The starting design is a 91-residue minibinder, modelled against a BAG domain-containing protein from Chromatiaceae.

Target: MSMPAIQEQFPTTQVHSIESSPSTHDGSDHEQGWGLQRQQIAQHLLRDVETQRLPEALAIRKQVFSGEPITTAESDILAQMVKTVDQAAALMDDEQDLGNVRRGVAKLRDEILARASLN

Starting design: DKERFKKLFEKLEKYVSPEHRDIFMLIAAFIMHRMKRISPAGKENPDKYIRNADDIELFLEIIRDILISSEELEKLIEELMEFFERFVEEQ

Predicted structure:
Amino acid sequence: MSMPAIQEQFPTTQVHSIESSPSTHDGSDHEQGWGLQRQQIAQHLLRDVETQRLPEALAIRKQVFSGEPITTAESDILAQMVKTVDQAAALMDDEQDLGNVRRGVAKLRDEILARASLN
Amino acid sequence: DKERFKKLFEKLEKYVSPEHRDIFMLIAAFIMHRMKRISPAGKENPDKYIRNADDIELFLEIIRDILISSEELEKLIEELMEFFERFVEEQ
């Protein structure tokens, strides 16, 4: 007699008692609220890249392509640019245009580092 | 209209040196992403960012720095600036 009918009774009883808190409804509303917050954070990250990190990377590129070596601080700026775009992409759905941005900043970083290794 | 904007950018591509092609494509990707959020289907909170279109002028300044100068290029850039001015007014 392995009726943990107790277990079957407990799940049935607990299922009946949880009817007053159907997480499916609250989960939907909660998920939409977090979705908006994630989009706002991702937009702030992208704006930082567009207005700060990308101009810095282009200035570094100009110096490196003129024959200057790259400093550790400059290498860190390039890494931060790529990392910030990756963070924004993780917060949003992967759109085609954002995927192009991700690939583009990585390619820019790689181009600069490759040229610096030849200087 | 996004398609008109894409066609203008395709015309600009002819004036991009090979060493700046990847930068040009990256800027185009940023602009296309921004314009998607301005459209009715992807509208952002306009009060938070005043106007997403304002940032596109920054990208156009970067593009001017990397393109091969010519009179034809300056006409194309002016056409783009006029396109954006009308696009912003129609919002």

The binder lays its second helix across a mostly helical surface. Its I23, L26, A29, F30 and H33 meet a largely nonpolar patch that includes the target's L46, L54, L58, L98 and V101. At the edges, the binder's D22 and R34 form salt bridges with the target's K107 and E50, and the third helix adds contacts along one side.

All structures and outcomes here are computed rather than measured, with each mutation's effect inferred from how a predicted interface is rated.

## Variant 1: P18E and M25Y

Neither P18 nor M25, both in the binder's second helix, touches the target steadily. Here P18E with M25Y raises predicted binding, and both are carried forward. The new side chains make no steady contact either. The pose shifts, bringing the binder's K48 against the target's Q43 and loosening the third helix's contacts, so the benefit is probably indirect.

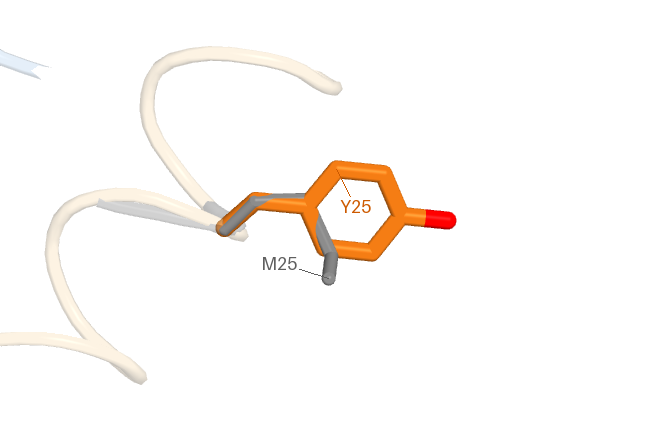
M25Y, with the old side chain gray and the new one orange; target residues, blue in these close-ups, are too distant to appear. Dashes in these pictures mark polar contacts in a single prediction; the description keeps to bonds found in a majority of the models.

## Variant 2: H20S and D22A

The binder's H20 grazes the target's R61, while D22 pairs with the target's K107. The H20S and D22A mutations severely compromise predicted affinity. Alanine still touches K107 but cannot form a salt bridge, a plausible cause, and the binder's F30 loses the target's V105.

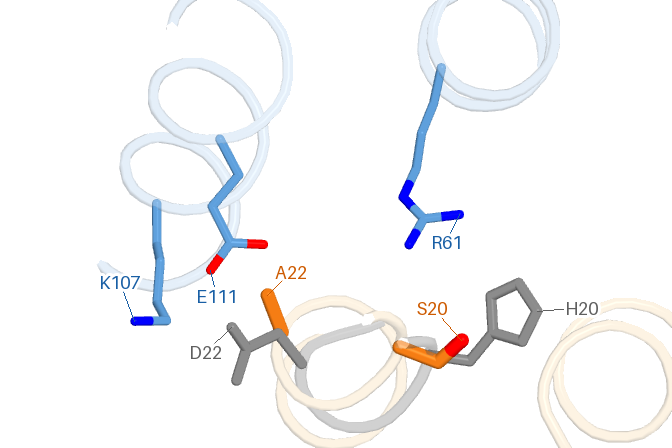
H20S and D22A beside the target's R61, K107 and E111.

## Variant 3: K11R and A29G

K11, in the binder's first helix, has no steady target contact; A29 rests on the target's N100 and V101. Were the binder to take on K11R and A29G, the predicted result would be a large loss of binding. Glycine scarcely reaches V101, and the pose shifts. Removing the methyl group probably costs both packing and helix stability.

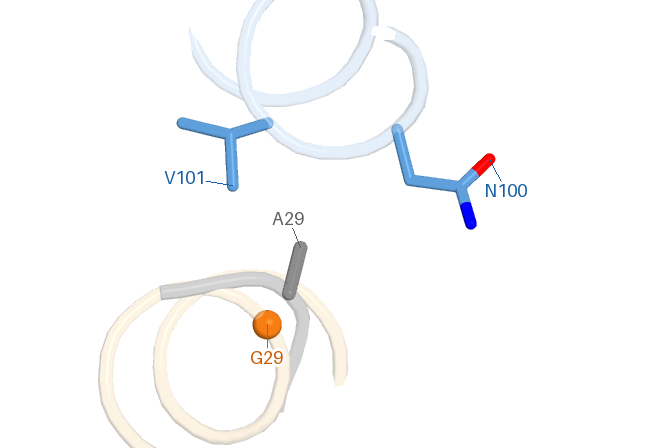
A29G beside the target's N100 and V101.

## Variant 4: K11R and D22A

The binder's outlying K11 now changes together with D22, the partner of the target's K107. Here K11R with D22A sharply lowers predicted binding. The K107 salt bridge disappears again, and a new one between the binder's D55 and the target's R47 does not compensate. Suspicion falls on D22A, although K11R is not cleared.

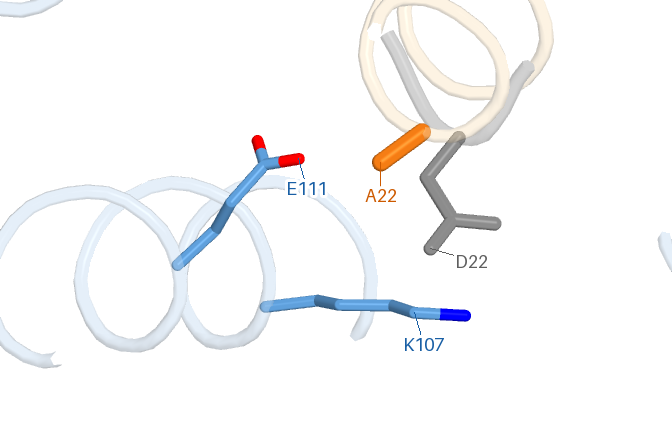
D22A near the target's K107 and E111, with the old binder laid onto the new pose.

## Variant 5: L12Y and I27V

L12, in the binder's first helix, makes no steady target contact, and I27 only brushes the target's L54. The L12Y and I27V mutations boost predicted affinity and join P18E and M25Y in the best design so far.

Neither new residue contacts the target steadily, but the pose shifts. The binder's K2 pairs with the target's D97, and its L58 and I62 gain the target's T51 and L54, respectively, while its K48 leaves the target's Q43. The mutations may help by reseating the helices, though their shares cannot be separated.

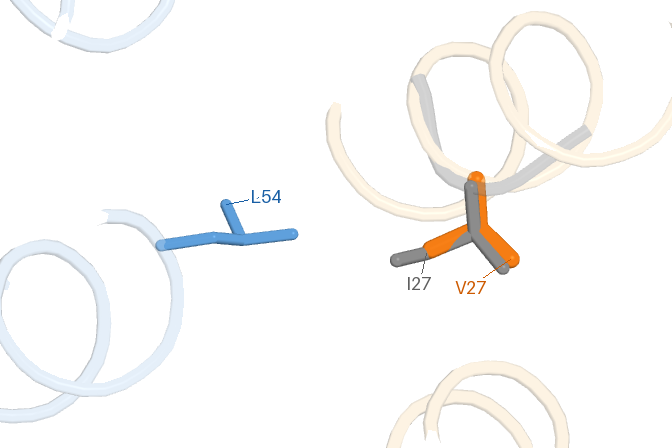
I27V beside the target's L54.

## Variant 6: A29G and H33F

The binder's A29 lies on the target's N100 and V101, and H33 nestles among the target's L46, M92 and L98. Were the binder to adopt A29G and H33F, binding would be expected to fall. Glycine again gives up packing, while phenylalanine trades M92 for the target's D97. Either change could be responsible.

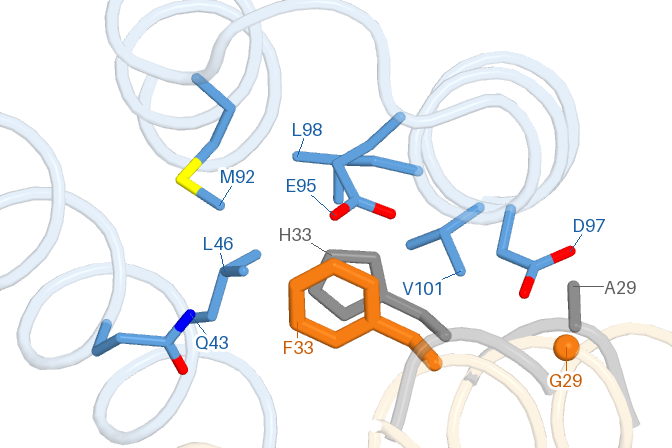
H33F and A29G near the target's L46, M92, D97, L98 and V101.

## Variant 7: F30M and H33F

The binder's F30 sits centrally against the target's V49, E50, L54, V101 and V105, with H33 a turn away by the target's L46, M92 and L98. Here F30M with H33F lowers predicted binding. Methionine misses V49 and V105, suggesting that it fills the site less well than a ring. The binder's K36 also exchanges its salt bridges to the target's D94 and D97 for one to E95.

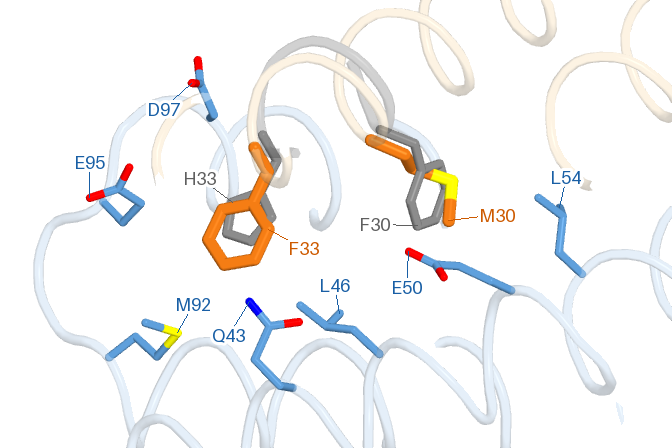
H33F and F30M near the target's L46, E50, L54, M92 and D97.

## Variant 8: D22A and H33F

The binder's D22 pairs with the target's K107, and H33 contacts the target's L46, M92 and L98. The D22A and H33F mutations compromise predicted affinity. The salt bridge is lost, while phenylalanine keeps histidine's neighbours and adds the target's D97. A polar ring may suit this acid-bordered site better, but H33F always comes with another suspect mutation.

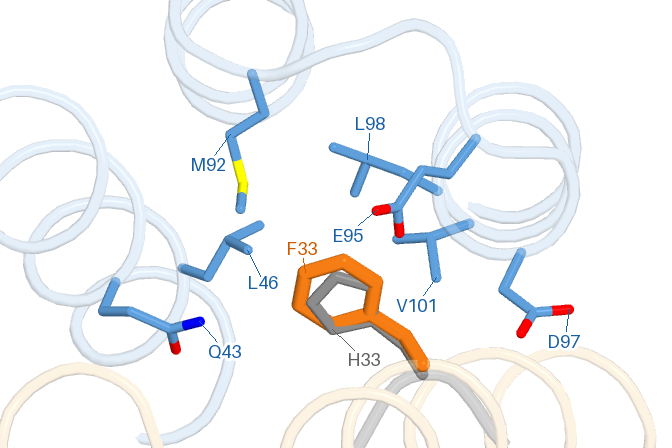
H33F among the target's L46, M92, D97 and L98.

## Variant 9: H20N and F83A

The binder's H20 lightly touches the target's R61; F83, in the fourth helix, has no steady target contact. With H20N and F83A, the expected result is a loss of binding. Asparagine gains a hydrogen bond to R61, so the contacts do not explain the decline. Removing the large F83 ring may weaken the binder's own fold.

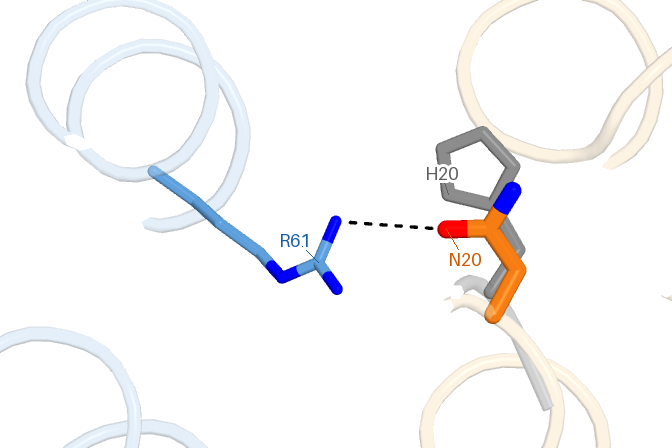
H20N beside the target's R61.

## Variant 10: R34D and R37E

The binder's R34 pairs with the target's E50 despite the like charge of the target's R47 nearby, and R37 leans on the target's Q43. Here R34D with R37E greatly lowers predicted binding. Aspartate faces E50, glutamate hardly reaches Q43, and the pose shifts. Turning attraction into repulsion is the likely problem.

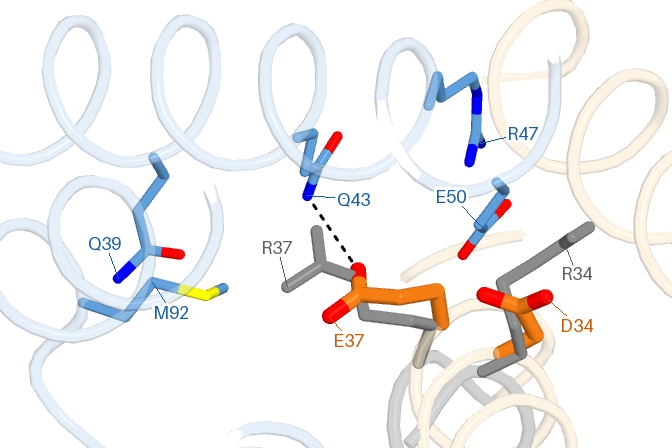
R34D and R37E near the target's Q43, R47, E50 and M92.

## Variant 11: R34V and L58R

The binder's R34 bridges to the target's E50, and its third-helix L58 rests on the target's T51. The R34V and L58R mutations badly compromise predicted affinity. Arginine keeps the T51 contact, but short, uncharged valine barely meets E50. Pairing with E50 probably matters more than escaping the target's R47.

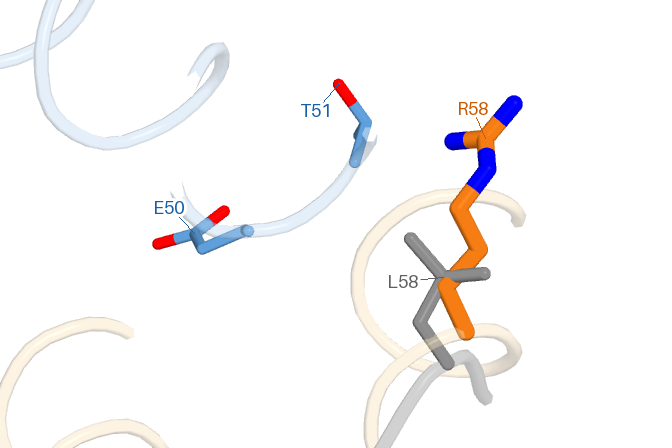
L58R beside the target's E50 and T51.

## Variant 12: F30Y and K48N

The binder's F30 presses into the patch around the target's V49, L54 and V105, while K48, in a loop, has no steady contact. Were the binder to take on F30Y and K48N, predicted binding would drop steeply. No reliable pose emerges. Tyrosine's hydroxyl may be hard to bury here, but there are no contacts to confirm this.

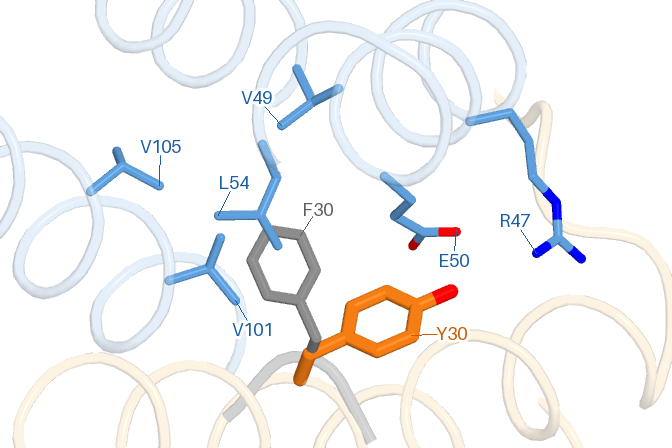
F30Y near the target's V49, E50, L54, V101 and V105, with the variant laid onto the earlier pose.

## Variant 13: K36R and I62M

The binder's K36 pairs with the target's D94 and D97, and I62 lies against the target's L54 and L58. Here K36R with I62M markedly lowers predicted binding. Both new residues keep these partners, and methionine adds the target's P55. The pose shifts and the binder's K2 loses D97, but the contacts hardly explain so large a fall.

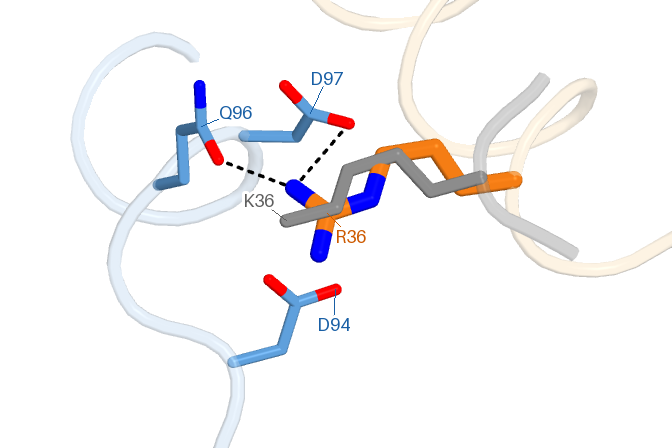
K36R beside the target's D94, Q96 and D97.

## Variant 14: I23M and K36R

The binder's I23 sits against the target's L58 and R61, and K36 bridges the target's D94 and D97. The I23M and K36R mutations strongly compromise predicted affinity. Methionine exchanges R61 for the target's L108, while arginine leaves both aspartates for the target's E95. Both K36R variants fare poorly, hinting that shape matters as well as charge, although methionine could contribute in each.

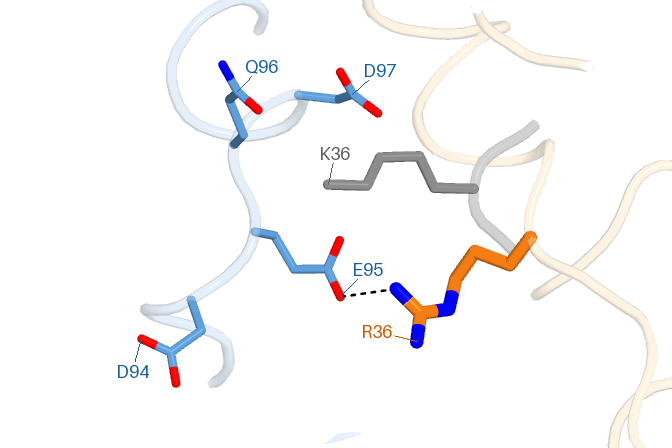
K36R near the target's D94, E95, Q96 and D97.

## Variant 15: R34K and E44R

The binder's R34 pairs with the target's E50, whereas E44, in a loop, makes no steady contact. Were the binder to acquire R34K and E44R, a loss of binding would be expected. Lysine preserves the E50 salt bridge, which may explain why the decline is milder than with aspartate or valine. The binder's K36, however, loses the target's D94.

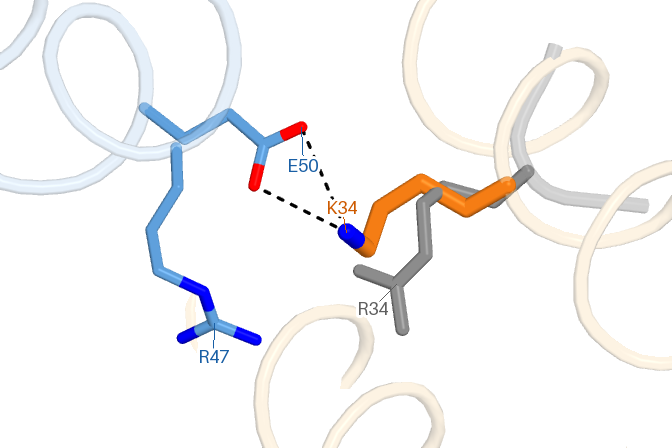
R34K beside the target's R47 and E50.

## Variant 16: D22E and I62R

The binder's D22 both touches and pairs with the target's K107; I62 covers the target's L54 and L58. Here D22E with I62R sharply lowers predicted binding. Glutamate keeps the salt bridge but not the packing. Arginine leaves the leucines for the target's P55 and T51 backbone, and the pose shifts. A charged group probably suits that nonpolar patch poorly.

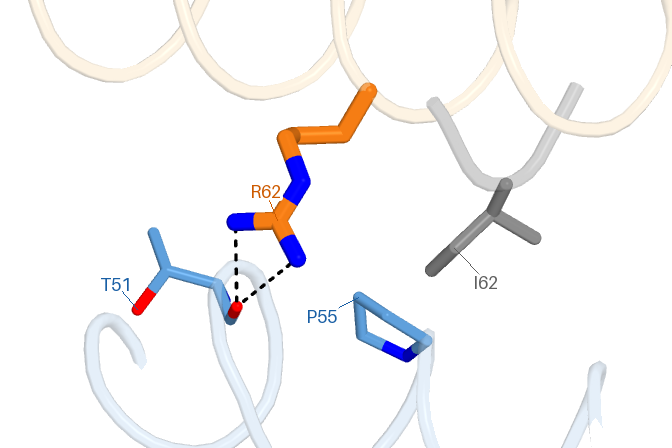
I62R near the target's T51 and P55, with the old binder laid onto the new pose.

## Variant 17: H33K and R37K

The binder's H33 fits among the target's L46, M92 and L98, and R37 rests on the target's Q43. The H33K and R37K mutations severely compromise predicted affinity, leaving no dependable pose. One possible cause is that a flexible, charged chain cannot replace a ring among nonpolar neighbours.

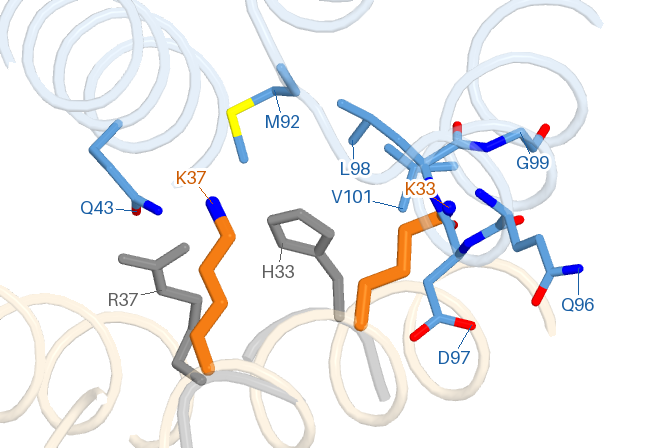
H33K and R37K near the target's Q43, M92, D97 and L98, with the variant laid onto the earlier pose.

## Variant 18: A29V and E44L

The binder's A29 lies close against the target's N100 and V101; E44 has no steady partner. With A29V and E44L, the predicted result is a large loss of binding. The binder takes a different pose, in which neither residue steadily touches the target. Branched valine may be too bulky for the space alanine occupies.

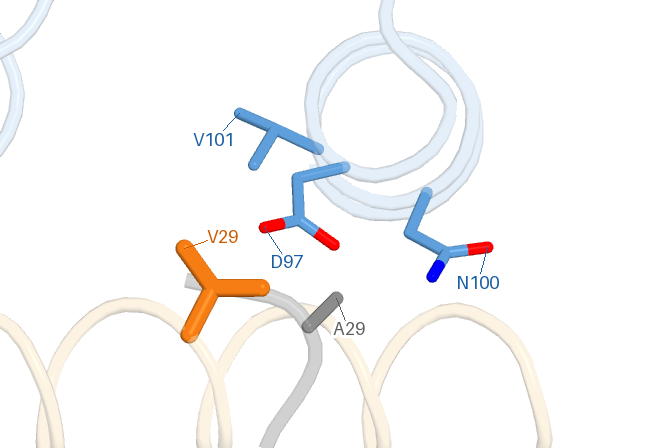
A29V with the target's D97, N100 and V101.

## Variant 19: D22N and L26F

The binder's D22 pairs with the target's K107, and L26 lies over the target's G104 and V105. Here D22N with L26F greatly lowers predicted binding, and no trustworthy pose is found. Asparagine removes the charge and phenylalanine may crowd the target's helix, so either could be the cause.

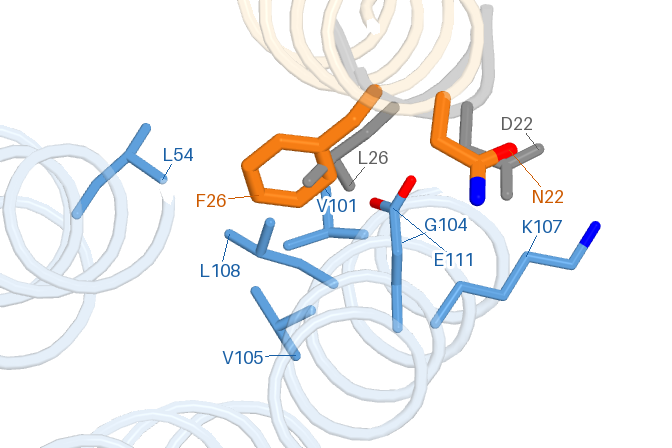
D22N and L26F near the target's G104, V105 and K107, with the variant laid onto the earlier pose.

## What the target favors

The best design overall is variant 5, carrying L12Y, P18E, M25Y and I27V. Its interface is confidently modelled, and its predicted binding is far better than that of the start.

Final design: DKERFKKLFEKYEKYVSEEHRDIFYLVAAFIMHRMKRISPAGKENPDKYIRNADDIELFLEIIRDILISSEELEKLIEELMEFFERFVEEQ

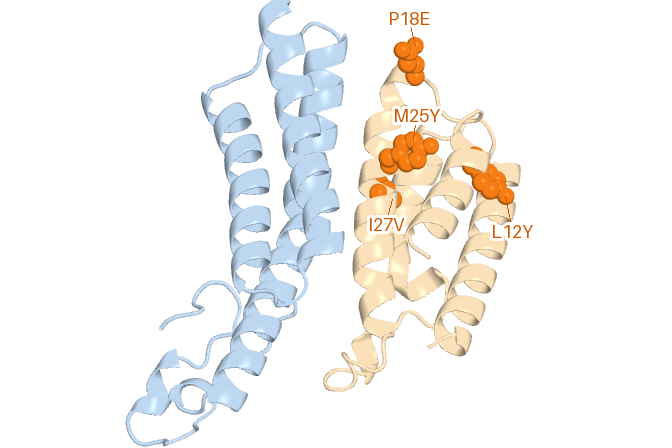
The final complex, with the target pale blue, the binder pale orange and the changed side chains as orange spheres.

The gains come from positions without steady target contact, while the central residues stay as they began. Because mutations come in pairs, the preferences at individual positions remain inferences.

The predictions favor a nonpolar centre on the binder: phenylalanine at 30, leucine at 26, isoleucine at 23 and 62, and alanine at 29, where the helices approach closely. Histidine is preferred at 33, between nonpolar and acidic neighbours. Around this centre, they favor the binder's D22 opposite the target's K107, its R34 opposite E50, its R37 against Q43, and its K36 and K2 toward the acidic D94 and D97 region.

They disfavor removing or reversing those charges, adding polar groups to the nonpolar centre, and changing side-chain size where the fit is close, even by substitutions that look conservative.